Editing a nanobody against MoaE

Our target is the bacterial molybdenum cofactor biosynthesis protein MoaE: MFSLSSTAIDREALRARVISPAAGGFVSFEGWVRENNEGKEVSALEYEAYAELAVAEGKKIVAEAERFGIIEAECVHRTGALAIGDLAVMVVVSSAHRKAAFEACEYIINEIKSRVPIWKRETYTDGETTWVNCSHQHATGTKS

We start from this nanobody, numbered sequentially rather than by an antibody scheme: EVQLVESGGGLVQAGGSLRLSCVASGITISNHRLAWYRQPPGNERDWVATIGIGEPRYADSVKGRFTVSRDNAKNTLYLQMNSLEPEDTATYYCWDFDRPIWGQGTLVTVSS

Co-folded model of the target and the binder:
């Protein structure tokens, strides 16, 4: 299951959705809003989505993760206004054994960042607005 | 004004090839994540391919047949489509994740 939420993600509720007597492993990923390190103060921080396409692609990604031999996987991504430290996206995976859960969780988050039209908009205290994609921070491979 | 303009669509026989272009104006796309989507007649848009800073990614249905690339000097995104099949018939759109805008689309029709 993949969904968008305009309200805070309930970590315990999402975790509970993948509990199973057959599951020996659980893996989750949490994406948090982090402080911008470009020297400008941020006055507003918002996730936006092309909702129908985002949900359709997200559902395909979660279904594809079944190729790893998992029991259940779900993902919820926030939309709307967020503050630094807020939970922006959560992936939960259960499986019989840990390897499948780790692989599926990584697959899901990587594919979401590559395929799903969700983006972060930052507004600075001087009124300027920039569009920021969640994956940009890890794309520069040569920095360390 | 910021625009993405697709071109290169047309009618082609199954097994043929086409190269689509998406030219950006009003922005520089050299460090952007860019994607191709397609909308078959009467259906919703489907993801086709994404190119970013890392390796390109492709939908399972087009792997091995389509190649996405970019020419930063021409500010242009490309989609090379080989071994075309009738199910590839669609309007093809480019999308910029880092400046969330769509192009107008270019129609590809693959006949038997």
């Amino acid at each position: 299951m993949f969904s968008l939420s305009s309200t805070a993600i309930d970590r315990e509720a999402l975790r509970a959705r993948v509990i199973s007597p057959a599951a020996g492993g659980f893996v989750s990923f949490e994406g948090w809003v982090r402080e911008n390190n470009e020297g400008k103060e941020v006055s507003a921080l918002e996730y936006e989505a092309y909702a129908e396409l985002a949900v359709a692609e997200g559902k395909k990604i979660v279904a594809e993760a079944e190729r790893f031999g998992i029991i259940e996987a779900e993902c919820v991504h926030r939309t709307g206004a967020l503050a630094i430290g807020d939970l922006a996206v959560m992936v939960v995976v259960s499986s019989a054994h840990r390897k499948a859960a780790f692989e599926a969780c990584e697959y899901i988050i990587n594919e979401i960042k590559s395929r799903v039209p969700i983006w972060k908009r930052e507004t600075y205290t001087d009124g300027e607005t920039t569009w920021v994609n969640c994956s940009h921070q890890h794309a520069t491979g040569t920095k360390s | 004004e910021v625009q993405l303009v697709e071109s290169g669509g047309g009618l082609v026989q199954a097994g043929g090839s086409l190269r689509l272009s998406c030219v950006a104006s009003g922005i520089t796309i050299s460090n952007h994540r860019l994607a191709w989507y397609r909308q078959p007649p009467g259906n919703e848009r489907d993801w086709v391919a994404t190119i970013g800073i890392g390796e390109p990614r492709y939908a399972d249905s087009v792997k091995g047949r389509f190649t996405v690339s970019r020419d930063n000097a021409k500010n242009t995104l490309y989609l090379q489509m080989n071994s075309l099949e009738p199910e590839d018939t669609a309007t093809y759109y480019c999308w910029d994740f880092d400046r969330p805008i769509w192009g107008q689309g270019t129609l590809v029709t693959v006949s038997s």

All structures and outcomes here are computed, and none has been checked by experiment.

We begin with F97W and D98G in the binder's CDR3, and predicted affinity rises. Phe97 rests against the target's Arg115 and Pro117. Trp97 spreads across target Ser114, Val116, Pro117 and Trp119, and hydrogen-bonds to the backbone at Val116 and Ile118. An indole offers more surface and a hydrogen-bond donor, which plausibly suits this exposed backbone. Position 98 only grazes the target either way, but glycine may help the loop settle, so we cannot divide the credit. Both edits enter the baseline, our best design so far.

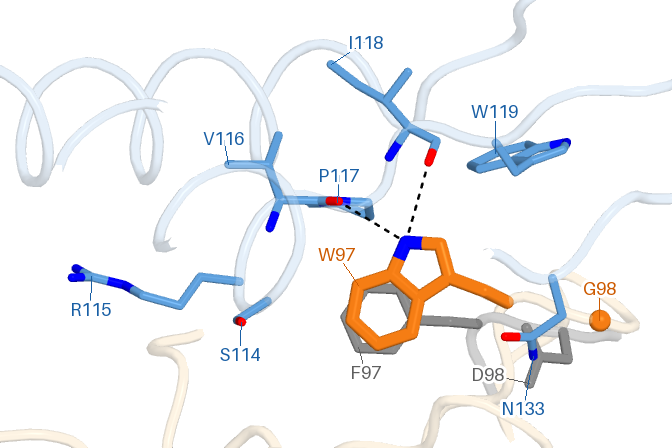
F97W and D98G beside target residues Ser114 to Trp119, with old side chains gray, new ones orange and the target's residues blue. Each close-up shows one of several predicted models, with close polar atoms joined by dashes; a bond that most other predictions lack is treated as absent in the text.

Next comes H32D in CDR1, which ranks lower than the baseline. Like histidine, the aspartate lies against the target's Asn133, and it even adds a hydrogen bond. Elsewhere, though, binder Asp60 loses its salt bridge to target Arg67, and binder Trp97 and Arg99 lose some packing. Those losses may outweigh the local gain, and His32 stays.

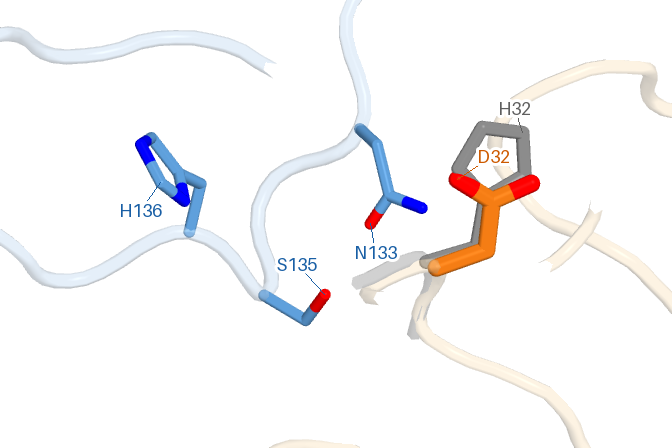
H32D near the target's Asn133, Ser135 and His136.

The combination R33K, I53V, R57N and D96E is predicted to be neutral. Lys33 still bonds to the backbone of target Lys113, Val53 still meets target Ser135, and Glu96 keeps the bond to target Asn133. Asn57 replaces a salt bridge to target Glu111 with a hydrogen bond. The new residues seem to do much the same jobs as the old, and we keep the baseline.

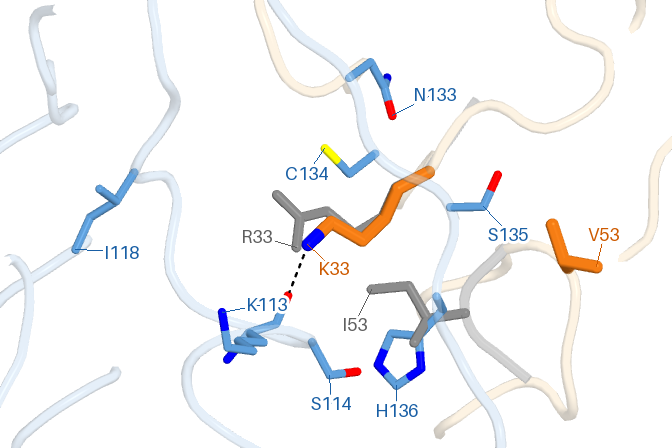
R33K and I53V with target residues including Lys113, Asn133 and Ser135.

With R99H in CDR3, the design outperforms the baseline in silico. Arg99 leans on the target's Trp131, whereas His99 has no consistent partner on the target, so the contacts do not explain the gain. We carry His99 forward.

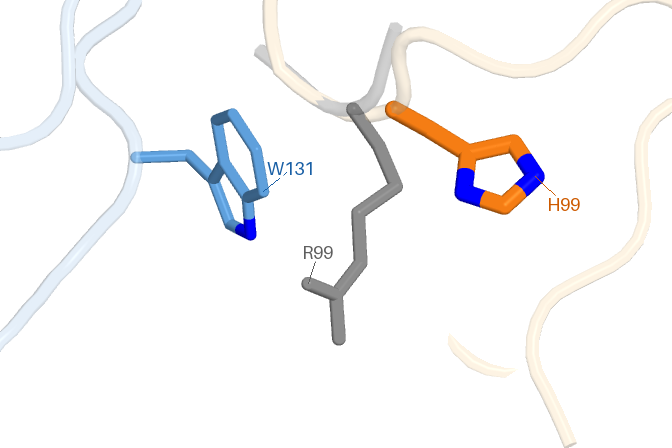
R99H and the target's Trp131.

Now we take R33Q, G52D, W97S and P100Y together, and predicted affinity falls sharply. The variant has no reliable placement, so we can only consider what is removed. Serine cannot supply Trp97's broad packing, and Pro100 normally sits against the target's Trp119 and Trp131. Either change could matter, as could a new charge at binder position 52. None of these edits is kept.

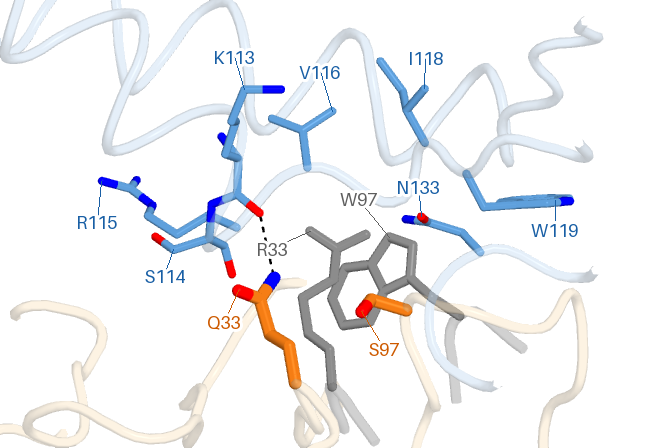
W97S and R33Q near target Lys113, Val116, Ile118 and Trp119.

H32M with R57S leaves the ranking about where it is. Met32 keeps the contact with target Asn133 and reaches His136 as well. In CDR2, Ser57 gives up the salt bridge to target Glu111 and merely brushes Ser114. That bridge appears dispensable, unless the methionine compensates for it. The baseline is unchanged.

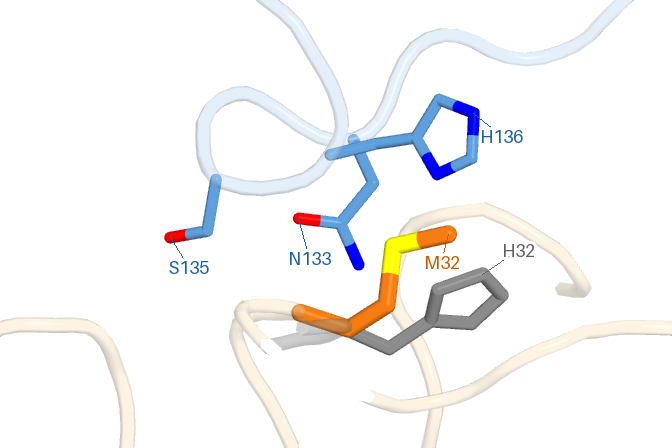
H32M alongside target Asn133, Ser135 and His136.

The single edit W95V makes the modelled interaction much weaker. In CDR3, Trp95 covers the target's Pro117 and Trp119, while valine reaches only Trp119. Binder Asp96 gains a backbone bond, but its neighbour Trp97 loses its bonds to the target backbone and its packing against Trp119. The large ring at 95 probably helps hold Trp97 in position, and we retain it.

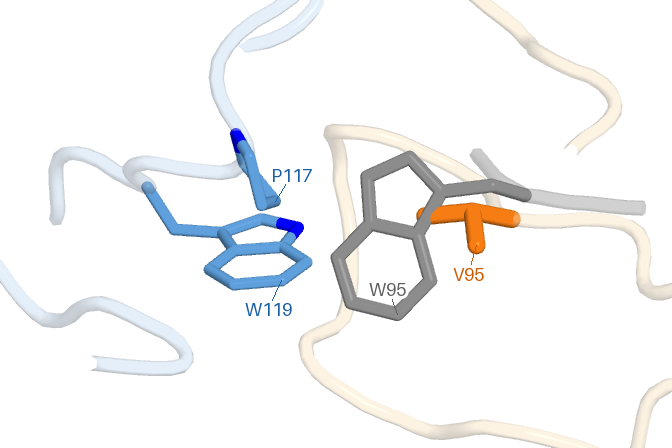
W95V against target Pro117 and Trp119.

Our next step combines N31P, T50I, G52Y and I53S, and it ranks far lower. No trustworthy complex emerges. Isoleucine lacks the hydroxyl with which Thr50 bonds to the backbone of target Ser114, and tyrosine at 52 might crowd the region around target Ser135, where binder Ile53 packs. These remain guesses about a group of edits, all of which we drop.

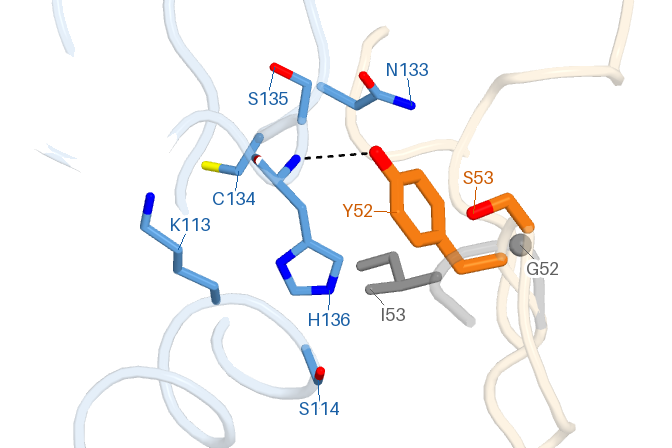
G52Y and I53S near target Ser114 and Asn133 to His136.

T28D in CDR1 leaves predicted affinity essentially level. Neither threonine nor aspartate makes lasting contact with the target, which fits a position outside the interface. We stay with Thr28.

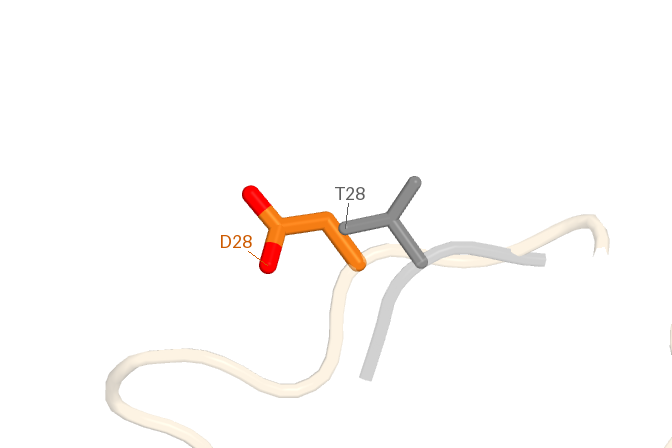
T28D, with no target residue close enough to be drawn.

Together, H32D, R57Y, W97F and G98D are predicted to be strongly deleterious. The binder can no longer be placed with confidence. This step reverses both of our first edits, removing the indole that bonds to the target backbone, and includes the Asp32 that ranks lower on its own. Several liabilities may be adding up, and the baseline stands.

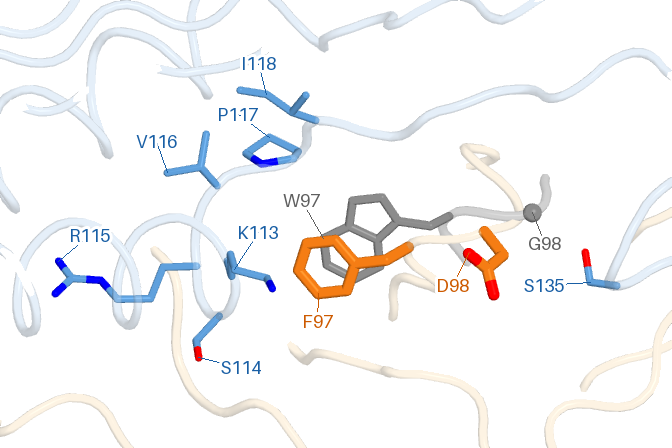
W97F and G98D beside target residues Lys113 to Ile118.

For N31S and R33Q, both in CDR1, the modelled interaction is about as strong as before. Position 31 stays at the fringe, and Gln33 preserves the hydrogen bond to the backbone of target Lys113. This suggests that position 33 needs a donor more than a positive charge, and that R33Q alone is unlikely to explain the earlier collapse of the group containing it. Neither edit is adopted.

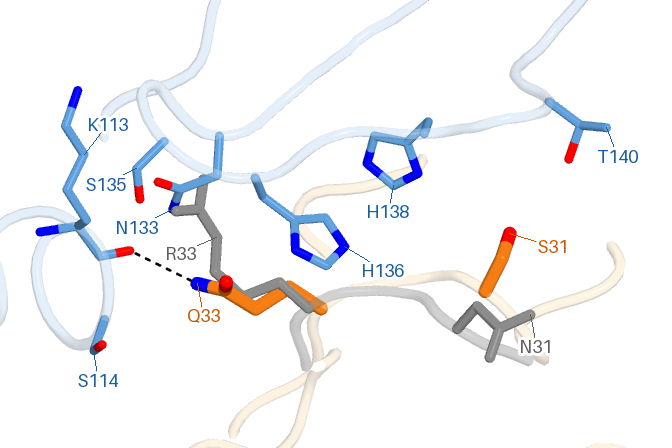
R33Q and N31S with target Lys113, Asn133, Ser135 and His136.

A variant carrying N31T, G52P, R57I and W97F underperforms badly in silico, with no dependable binding geometry. Phenylalanine cannot reproduce Trp97's hydrogen bonds to target Val116 and Ile118, and proline in place of Gly52 may distort CDR2. We cannot separate these effects, and we discard the set.

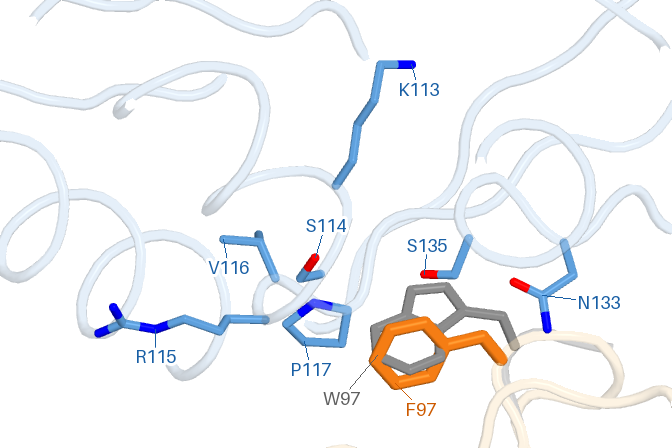
W97F near target Ser114, Arg115, Val116 and Pro117.

With R33L and T50M, predicted affinity falls steeply, and the pose is again uncertain. In the baseline, Arg33 and Thr50 bond to the target backbone at Lys113 and Ser114, respectively. Neither replacement side chain can donate a hydrogen bond, so polar backbone groups may be left without partners. Both edits are set aside.

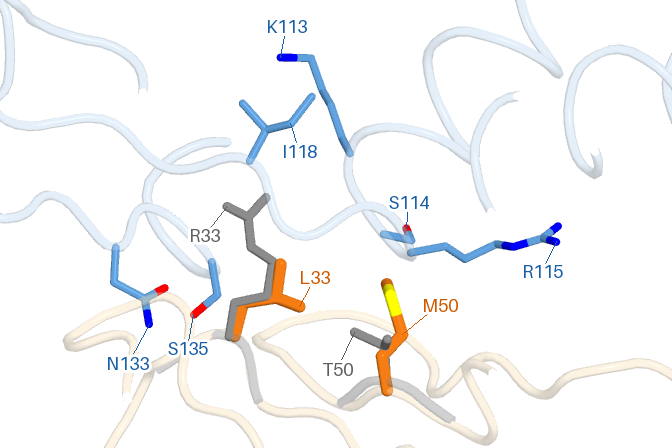
R33L and T50M, laid onto the earlier design's pose, near target Lys113, Ser114 and Arg115.

Then we have H32M, R33K, G52S and R57S, a combination predicted to be beneficial. Met32 rests on target Asn133. Lys33 retains arginine's hydrogen bonds and adds packing against target Ser135. Both serines make only glancing contact, and the salt bridge to target Glu111 is gone. Since H32M with R57S is neutral, the gain may involve Lys33, Ser52 or their interplay with that pair, but no variant isolates it. All four edits join the baseline.

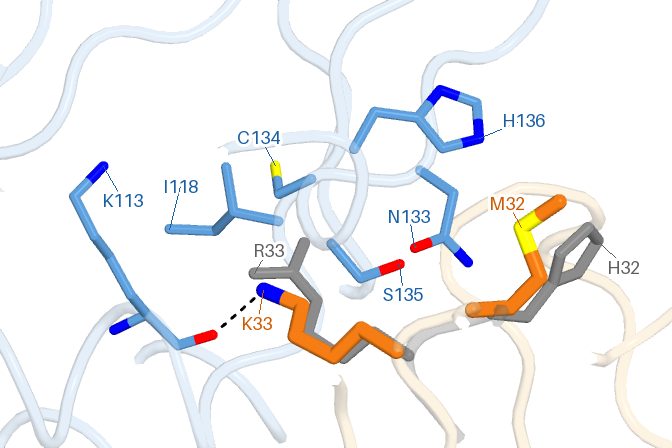
R33K and H32M beside target Lys113 and Asn133 to His136.

From there, S57N, W95F, D96S and P100Y give a design that ranks far lower and has no convincing pose. The three CDR3 edits all alter contact residues: Trp95 on target Pro117 and Trp119, Asp96 bonded to target Asn133, and Pro100 on target Trp119 and Trp131. Disturbing them together probably spoils the loop's fit, and we keep none of the four.

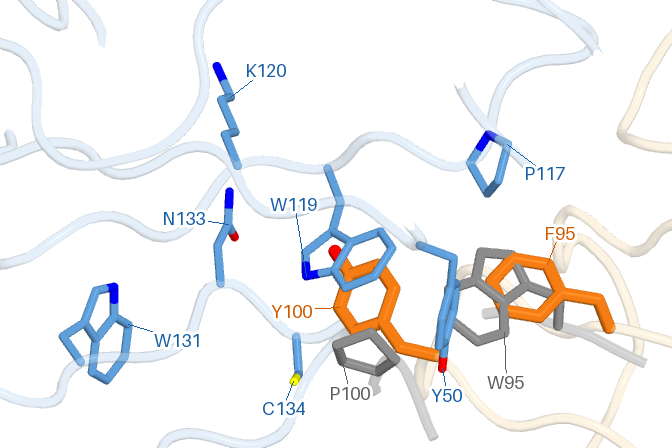
P100Y and W95F with target Tyr50, Pro117, Trp119 and Trp131.

G98L alone greatly weakens the modelled interaction. Neither residue makes much contact with the target, yet CDR1 loosens: Asn31 loses its backbone bond to target Ser135, while Met32's packing and Lys33's backbone bond at target Asn133 both disappear. Glycine's small size or flexibility may be what lets this target segment lie against CDR1. Gly98 remains.

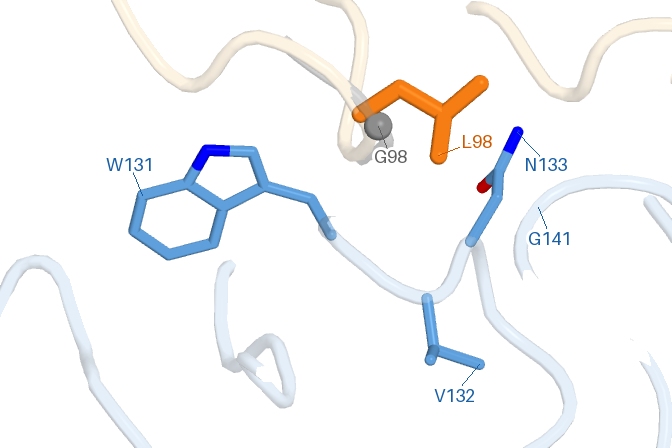
G98L near target Trp131, Val132 and Asn133.

P100V, also in CDR3, underperforms by a wide margin in silico. Proline touches both Trp119 and Trp131 of the target, whereas valine keeps only Trp119. The binder shifts, and the same CDR1 contacts are lost as in the previous step. Proline's ring likely shapes the loop as well as packing, so we keep it.

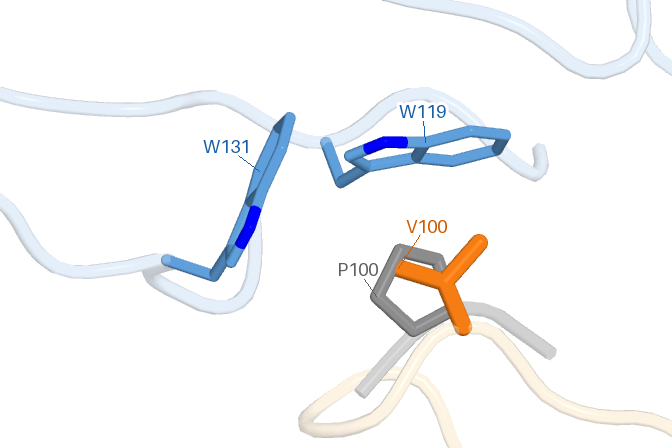
P100V beside target Trp119 and Trp131.

The best design overall therefore carries H32M, R33K, G52S, R57S, F97W, D98G and R99H. It ranks far higher than the start, and its interface is predicted with confidence. Here is its sequence: EVQLVESGGGLVQAGGSLRLSCVASGITISNMKLAWYRQPPGNERDWVATISIGEPSYADSVKGRFTVSRDNAKNTLYLQMNSLEPEDTATYYCWDWGHPIWGQGTLVTVSS

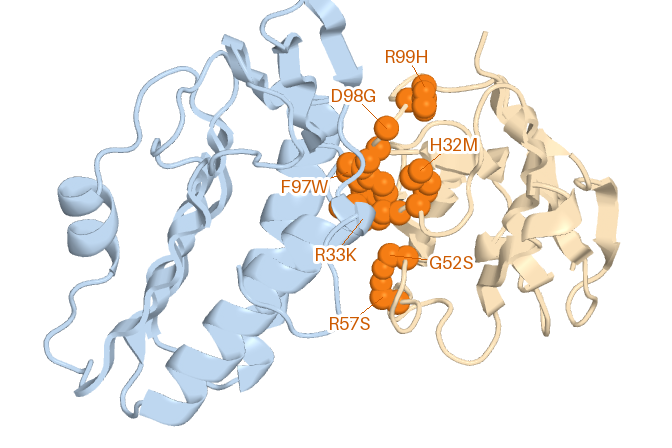
The whole final complex, with the target pale blue, the binder pale orange and side chains that differ from the start as orange spheres.

So what does this target want from a binder? In CDR3, the predictions favor tryptophans at 95 and 97, covering the target's Val116 to Trp119 stretch, with Trp97 also bonding to its backbone. They favor glycine at 98 and proline at 100, apparently for shape, since replacing either costs contacts in another loop. Facing the backbone of target Lys113 and Ser114, they favor hydrogen-bond donors: lysine, arginine or glutamine at 33, and threonine at 50, although these positions change only alongside others.

The binder's framework also contributes in the model, though no edit tests it. Tyr37, Arg45 and Trp102 gather around target Leu53, Trp47 lies on target Glu57 and Arg115, and Asp46 and Asp60 form salt bridges with target Lys60 and Arg67. Binder positions 28 and 57 look more forgiving, and histidine is preferred to arginine at 99 for reasons the contacts leave open.

The predictions argue against valine at 95 or 100, leucine at 98 and aspartate at 32. Less certainly, because the evidence comes from grouped edits, they argue against removing Trp97, putting hydrophobic side chains at 33 and 50, or going larger than serine at 52.